A phenylalanine in a loop near the start of sorbose reductase SOU1, from leotiomyceta, is the landmark of this site, which also takes in a neighboring helix and strand. Our binder is a nanobody, numbered sequentially along its chain rather than by an antibody scheme. Every structure and binding outcome here is computed, and nothing has been measured.

Target: MFIKVPVLRILRAAKPATVVPRRTLMTLPSFSLEGKTCVVTGAGRGIGKECLTAFALSGARGACVDLSHSIGERSIDHIKSSIETSNPSYKPDLRPYGCDVASEKAVQETWAKIIEDFGHVDVVVTAAGIVENYEAERYPFDKWKRMMDINLNGSFLFAREAGKYWIEKKSKGSLILISSMSSMICVKPQKQAAYNASKGAVSMLGKSLATEVRMPEFYPSTG

Starting nanobody: QVQLVESGGGLVQPGGSLRLSCAASRSISGIHLWGWYRQAPGKERESVASHLIFLDPQYADSVKGRFTISRDNAKNTVYLQMNSLKPEDTAVYYCTTLRFGGLRESWGQGTQVTVSS

Here is the predicted structure of the unmutated complex.
């Protein structure tokens, strides 16, 4: 299950009119993120890596954020290898960032570095998260807290940085909060109380942010 | 290899509506990009609507506000709802998908849409 939060924007030109043409491979159909910069947390594997790959195939530049710089580097290498199979001349601009998404300071520093490196951010996907199985009556509270820190607080911290940035720049952006892995449900209980609670909270956070940050008539303004 | 079959085309008067369907022959789980193209006689093929996973759909300017792309994962089917049809919408409409990981695009056979009095 995914919560997509179409977020606040004021109409804004993202690129100069005199950009030197660098054609990136556009996926078919012609969906384009050319000239856009995407930030994906949890991009080292899973749905986050899939998102970043799809964005790169659509012409975006991207920040691959995961727990360590080296996880990001390996993910980027795998993504580039996948793309090279079909388009050997395409070199997507993907850069790795190590960040514990549960650390407010780490998130703030990482966000600042991403802005310095790319200049602008158009899309943020918060896909960092963990899942652990413990019986509810025996759930270790430190594991419960860590689950909430990563899955919920980590999503909020990046969402808050993106929101502040788009408000300050009076620009548009898309914020996607990954609230669950839609294909992972098994038919039996999986002893996932903390995971389910954290993802329920992310869903409600997404709904609340969508209400608070609605912007004028330019949704989705422009191709 | 996935086969795609479009349906729902036909003759319709200006101002009318049609809903195109694109049924996949096999499960399309893991498809990240899908969309609709059209080709009018003597013209180049053009993208009409596209949807990249998690993002808002993109539409050609000529159809914004009139056409809506959607997907039913349980039925492995993609739709194009076309409202307020105009004669210039007359074309063969094709659906297409692209699987991430293999970068294989698939195309349907097309369905004719004719908007005429």
């Amino acid at each position: 299950m995914f919560i997509k939060v179409p977020v606040l924007r004021i109409l804004r030109a993202a690129k100069p009119a005199t950009v030197v043409p660098r054609r990136t491979l556009m996926t078919l159909p012609s969906f384009s993120l050319e000239g856009k910069t995407c930030v994906v947390t949890g991009a080292g594997r899973g749905i986050g890596k899939e998102c970043l790959t799809a964005f790169a195939l659509s012409g975006a530049r991207g920040a691959c954020v995961d727990l360590s710089h080296s996880i990001g580097e390996r993910s980027i290498d795998h993504i580039k290898s996948s793309i090279e199979t079909s388009n050997p001349s395409y070199k997507p601009d993907l850069r790795p960032y190590g960040c514990d998404v549960a650390s407010e300071k780490a998130v703030q520093e990482t966000w600042a570095k991403i802005i310095e490196d790319f200049g602008h951010v158009d899309v943020v996907v918060t896909a960092a998260g963990i899942v652990e199985n413990y019986e509810a009556e025996r759930y270790p509270f430190d594991k419960w807290k860590r689950m909430m820190d990563i899955n919920l607080n980590g999503s909020f911290l990046f969402a808050r940085e993106a929101g502040k940035y788009w408000i300050e720049k009076k620009s548009k952006g898309s914020l996607i909060l990954i609230s669950s892995m839609s294909s992972m449900i098994c038919v039996k209980p999986q002893k996932q109380a903390a995971y389910n609670a954290s993802k329920g909270a992310v869903s409600m956070l997404g709904k609340s942010l969508a209400t608070e940050v609605r912007m004028p008539e330019f949704y989705p303004s422009t191709g | 290899q996935v086969q795609l079959v479009e349906s729902g085309g036909g003759l319709v008067q200006p101002g009318g509506s049609l809903r195109l369907s694109c049924a996949a022959s096999r499960s399309i789980s893991g498809i990240h990009l899908w969309g609709w193209y059209r080709q009018a006689p003597g013209k180049e093929r053009e993208s009409v609507a596209s949807h990249l996973i998690f993002l808002d759909p993109q539409y050609a300017d000529s159809v914004k506000g009139r056409f809506t792309i959607s997907r039913d994962n349980a039925k492995n089917t993609v739709y194009l709802q076309m409202n307020s049809l105009k004669p210039e919408d007359t074309a063969v409409y094709y659906c297409t998908t692209l699987r991430f990981g293999g970068l294989r695009e698939s195309w349907g056979q097309g369905t004719q849409v004719t908007v005429s009095s």

That phenylalanine is target F31, initially surrounded by binder L33, S50, L52, L55 and Q58. Each design places substitutions in the working design, the best nanobody so far, and is compared with it.

We begin with L52I+L98M. L52, in CDR2, rests against target F31, A54 and F55, while L98, in CDR3, grazes target L28. Scoring the pair suggests poorer binding, and no reliable pose emerges. Isoleucine branches nearer the backbone and may fit the aromatic rings less well, though the methionine could also be responsible.

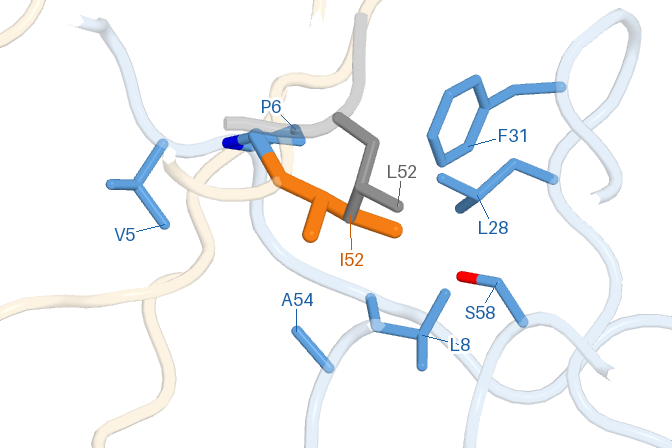
L52I near target F31 and A54, with the old side chain gray, the new one orange and target residues blue, as in all close-ups. Dashes in these pictures mark polar contacts in a single prediction; the description keeps to bonds found in a majority of the models.

S50Y+Q58F changes two CDR2 residues. S50 touches target P29 and F31; Q58 lies against F31 and hydrogen-bonds to the target's S32 backbone. Should both be made, recognition is predicted to deteriorate. The pose is uncertain, but phenylalanine cannot make that hydrogen bond, and two added rings may crowd the loop.

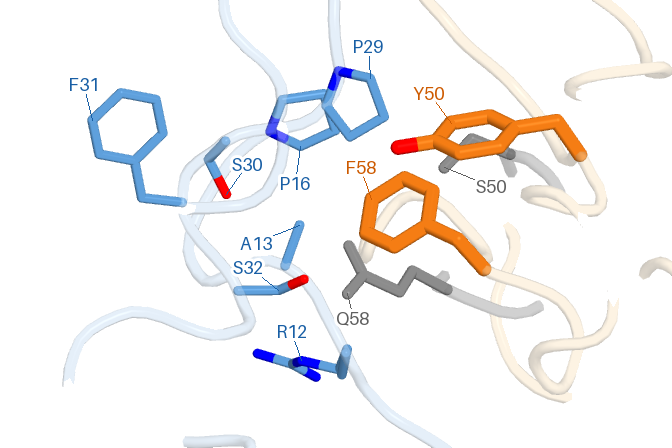
S50Y+Q58F beside target P29, S30, F31 and S32.

In G35Y+F54A, the CDR1 glycine brushes target P29, and the CDR2 phenylalanine contacts target I47, C51, I176 and I178. When introduced, the pair impairs predicted binding and leaves the placement unresolved. Alanine probably leaves a hydrophobic patch uncovered, while tyrosine may not fit where glycine does.

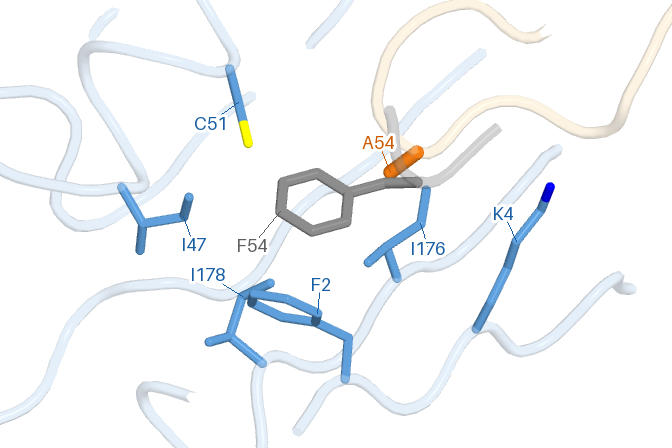
F54A laid onto the earlier pose, near target I47, C51, I176 and I178.

L33A shortens a CDR1 leucine that lies along target T27, L28, P29 and F31. If it is made, the nanobody is expected to bind worse. No dependable pose results, but this lone substitution suggests that the loop needs more nonpolar surface than a methyl group offers.

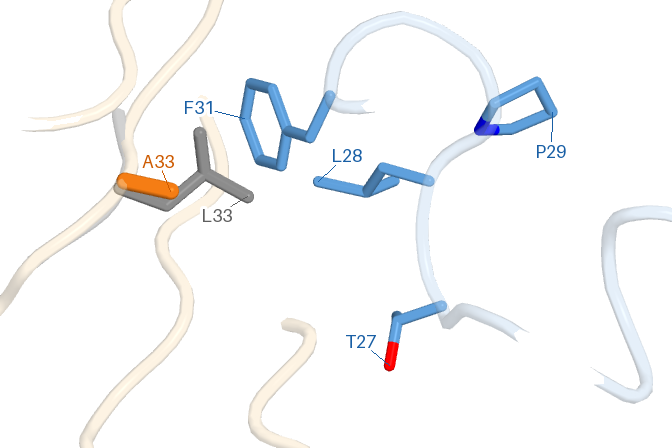
L33A facing target T27, L28, P29 and F31.

S50P+L103N replaces the serine beside target P29 and F31 and a CDR3 leucine touching target L57 and S86. Seemingly, this variant's computed affinity is higher, and it becomes the working design. P50 keeps the F31 contact, while N103 only skims target L57 and S82. The pose shifts: binder I31 now meets target I47, E50 and C51, while binder F54 leaves I47 and binder L55 leaves target F55. The new grip on the helix may explain the gain, but neither substitution can claim it alone.

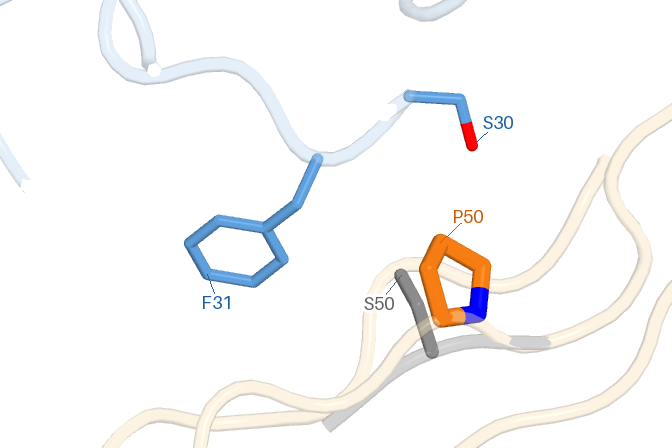
S50P near target S30 and F31, with the old binder laid onto the new pose.

Next is I31L+L55N. I31, in CDR1, adds a backbone hydrogen bond with target E50 to its helix contacts, and L55, in CDR2, covers target F31 and L33. In this variant, modelled recognition is much poorer, with no trustworthy pose. Leucine reshapes one nonpolar contact and asparagine makes another polar, so either could be costly.

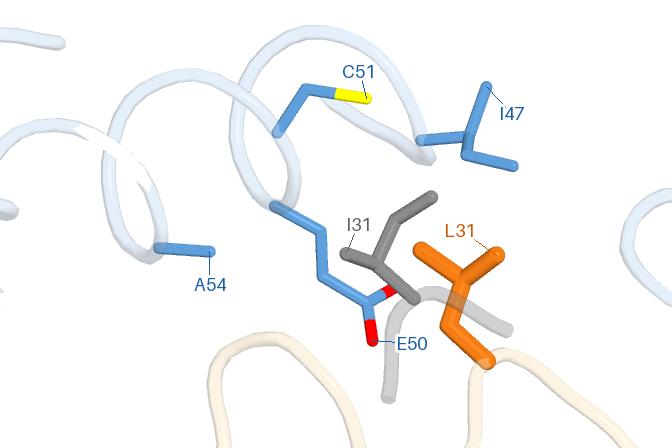
I31L laid onto the earlier pose, against target I47, E50, C51 and A54.

L33A+N103G trims binder L33, now on target P29 and F31, and N103, at the fringe of target L57 and S82. Scoring it suggests far poorer binding, and the complex cannot be placed with confidence. This agrees with L33A alone, although glycine may also loosen CDR3.

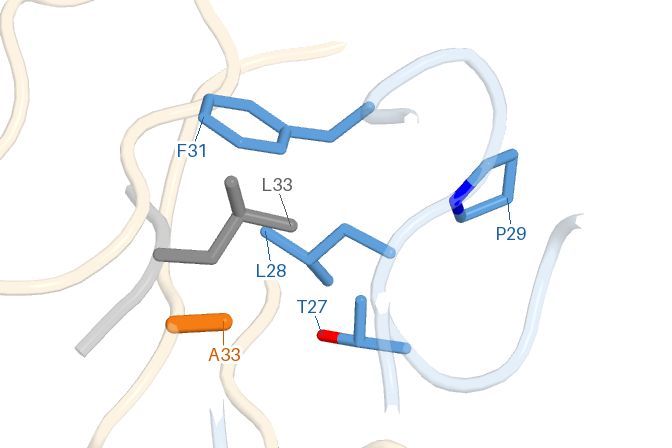
L33A beside target T27, L28, P29 and F31.

S29R+L52R alters a CDR1 serine just reaching target S183 and the leucine on target F31 and F55. Should both be made, predicted recognition deteriorates sharply. There is no firm pose to inspect, but burying a charge among these nonpolar rings is a plausible cost.

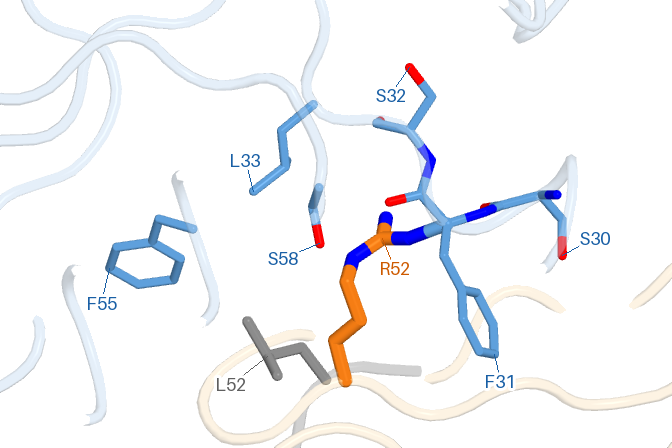
L52R near target F31, L33 and F55.

I31V removes one carbon from the side chain on target I47, E50 and C51. When introduced, it greatly impairs computed binding and leaves the pose in doubt. Valine keeps the branching and can offer the same backbone hydrogen bond, so the fit probably depends on isoleucine's exact reach and shape.

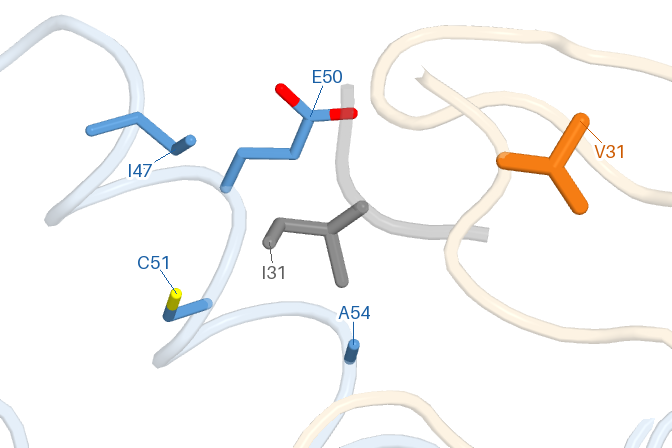
I31V laid onto the earlier pose, facing target I47, E50, C51 and A54.

R99K+F100Y acts on CDR3, where R99 forms a salt bridge with target E50 and F100 rests on target A54 and L57. If both are made, the nanobody is expected to bind far worse. No convincing pose appears. Lysine keeps the charge but changes its geometry, and tyrosine brings a hydroxyl to a nonpolar surface; either might matter.

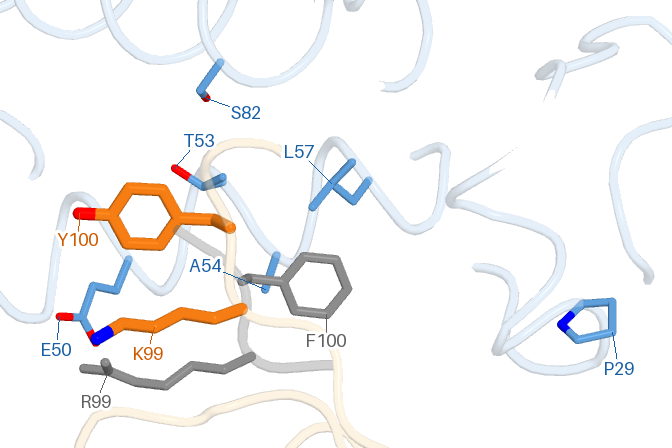
R99K+F100Y near target E50, T53, A54 and L57.

R99Q neutralizes the arginine paired with target E50. Seemingly, the variant's predicted affinity is lower, and its placement is unclear. Losing the salt bridge is the likely cause, as glutamine can hydrogen-bond but carries no charge.

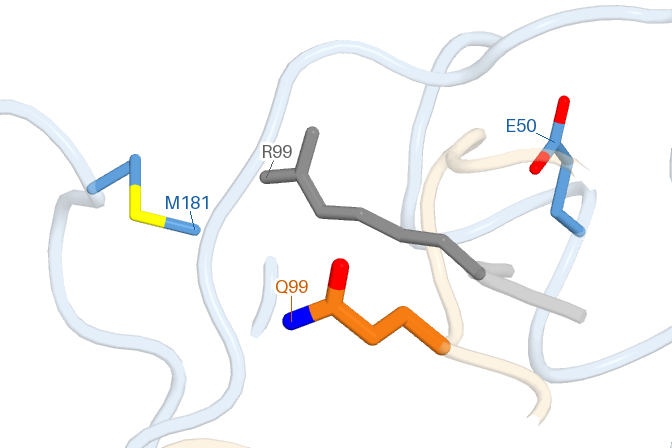
R99Q near target E50 and M181.

Q58Y+T96I exchanges the glutamine on target F31 and the S32 backbone, plus a CDR3 threonine now without a stable contact. In this variant, computed recognition is much poorer and no pose is secure. As with Q58F, a ring may be unable to replace the amide, though neither is tested alone.

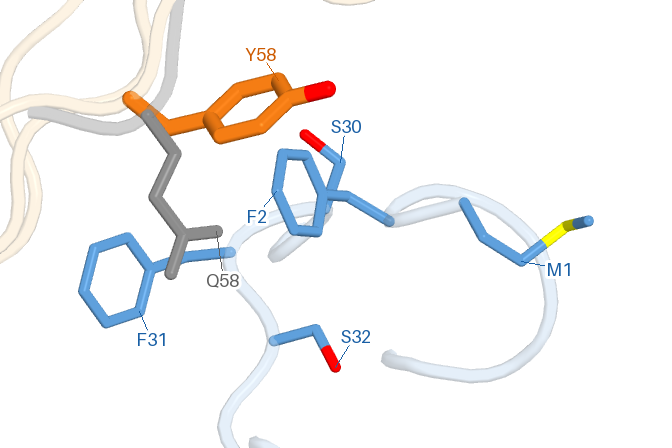
Q58Y laid onto the earlier pose, beside target S30, F31 and S32.

P50S+L55F changes the proline on target F31 and the leucine on target F31 and L33. Scoring the pair suggests poorer binding, without a credible pose. Phenylalanine is nonpolar but may be too bulky here; this pair alone cannot separate it from the serine.

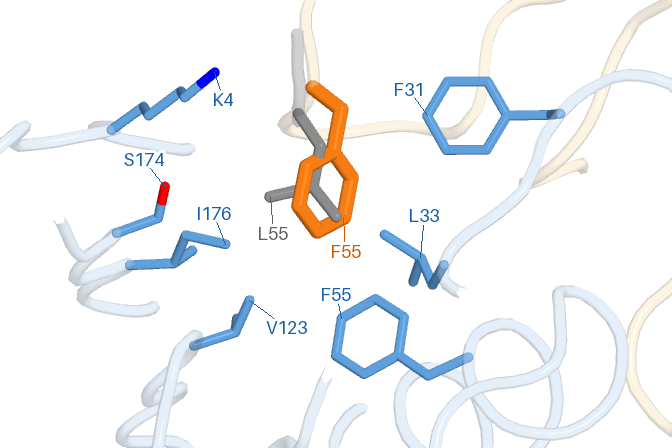
L55F among target F31, L33, F55 and I176.

L55E+R99N replaces that same leucine and the arginine bridging to target E50. Should both be made, recognition is predicted to deteriorate severely. The pose is undetermined, but a charge against nonpolar residues and a lost salt bridge are both plausible penalties.

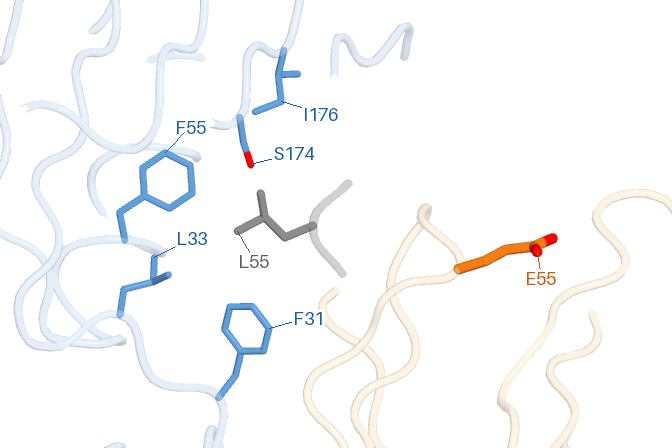
L55E laid onto the earlier pose, near target F31, L33 and F55.

P50S+R104S changes the proline on target F31 and a CDR3 arginine with no persistent contact. When introduced, the pair improves predicted binding and becomes the working design. In the shifted pose, S50 touches F31 and hydrogen-bonds to the target's S30 backbone, while S104 stays unengaged. That bond may help, though R104S could act indirectly. Serine's acceptability here also casts suspicion on L55F in the earlier pair.

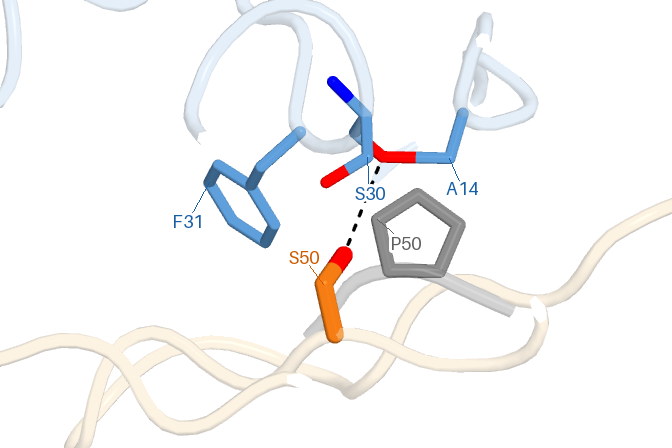
P50S beside target S30 and F31.

S27A removes a hydroxyl from a CDR1 residue that makes no regular contact with the target. If it is made, the nanobody is expected to bind better, so it joins the working design. A27 makes no steady contact either, but the pose moves and binder F100 gains target T53. The contacts do not explain how the alanine brings this about.

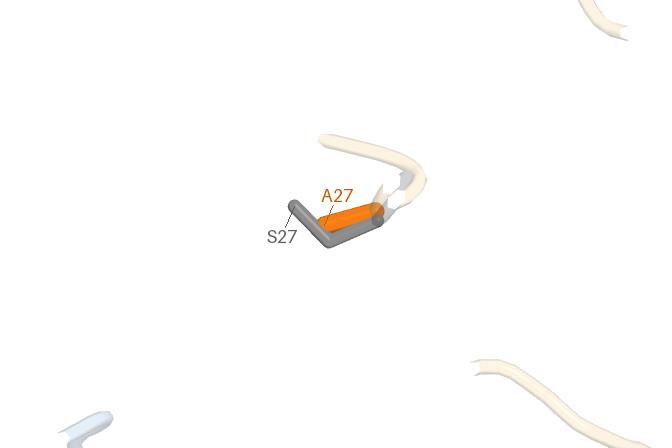
S27A with the old binder laid onto the new pose and no target residue close enough to draw.

I31R+G101P replaces the isoleucine on target I47, E50 and C51 and a CDR3 glycine that grazes E50. Seemingly, this variant's modelled affinity is far lower, and no pose is well supported. Arginine might pair with E50 but probably sacrifices isoleucine's close fit, and proline may distort CDR3.

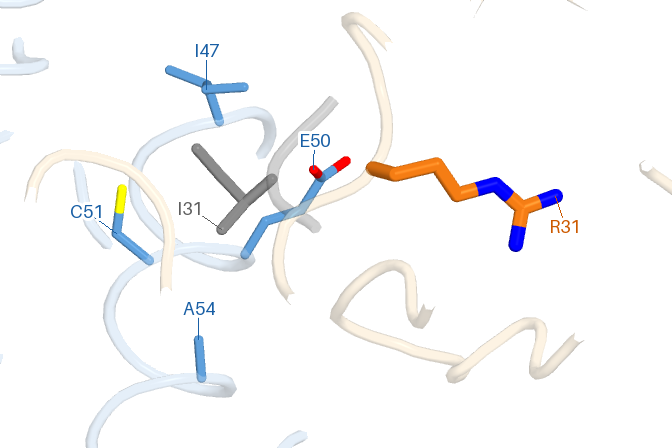
I31R laid onto the earlier pose, against target I47, E50, C51 and A54.

The best design overall carries S27A+L103N+R104S, with position 50 back to serine. Its predicted binding is far better than that of the start, although its modelled interface is only moderately confident.

Final nanobody: QVQLVESGGGLVQPGGSLRLSCAASRAISGIHLWGWYRQAPGKERESVASHLIFLDPQYADSVKGRFTISRDNAKNTVYLQMNSLKPEDTAVYYCTTLRFGGNSESWGQGTQVTVSS

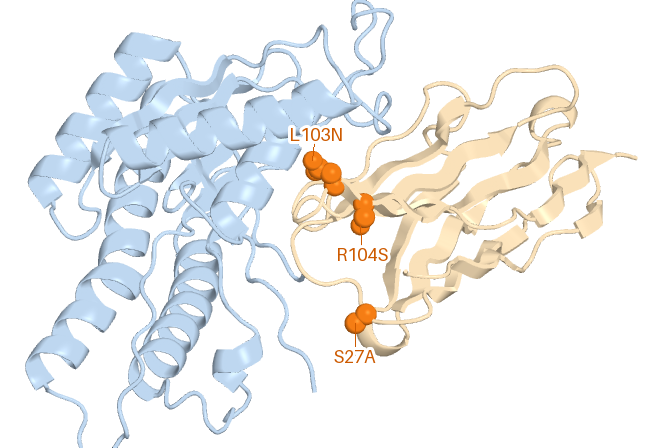
The final complex, with the target pale blue, the binder pale orange and side chains differing from the start as orange spheres.

The predictions favor a closely fitted, largely nonpolar surface. Around target F31, they favor leucines at binder positions 33, 52 and 55, a small residue at 50, and a glutamine at 58 that reaches the target's S32 backbone. Binder Y37 bonds to the backbone of target T27, and binder L98 covers target M26 and L28. On the helix side, they favor isoleucine at 31 against target I47, E50 and C51, phenylalanine at 54 against target C51, F55 and I176, and phenylalanine at 100 against target T53, A54 and L57. Arginine is preferred at 99, although its salt bridge is not among the final model's main contacts.

The predictions argue against shrinking binder L33 or I31 and against neutralizing R99. Less certainly, since the evidence comes from pairs, they discourage charges or extra rings around target F31. The retained substitutions all lie at or beyond the edge of the interface, so the favored approach is to preserve the core and vary its surroundings.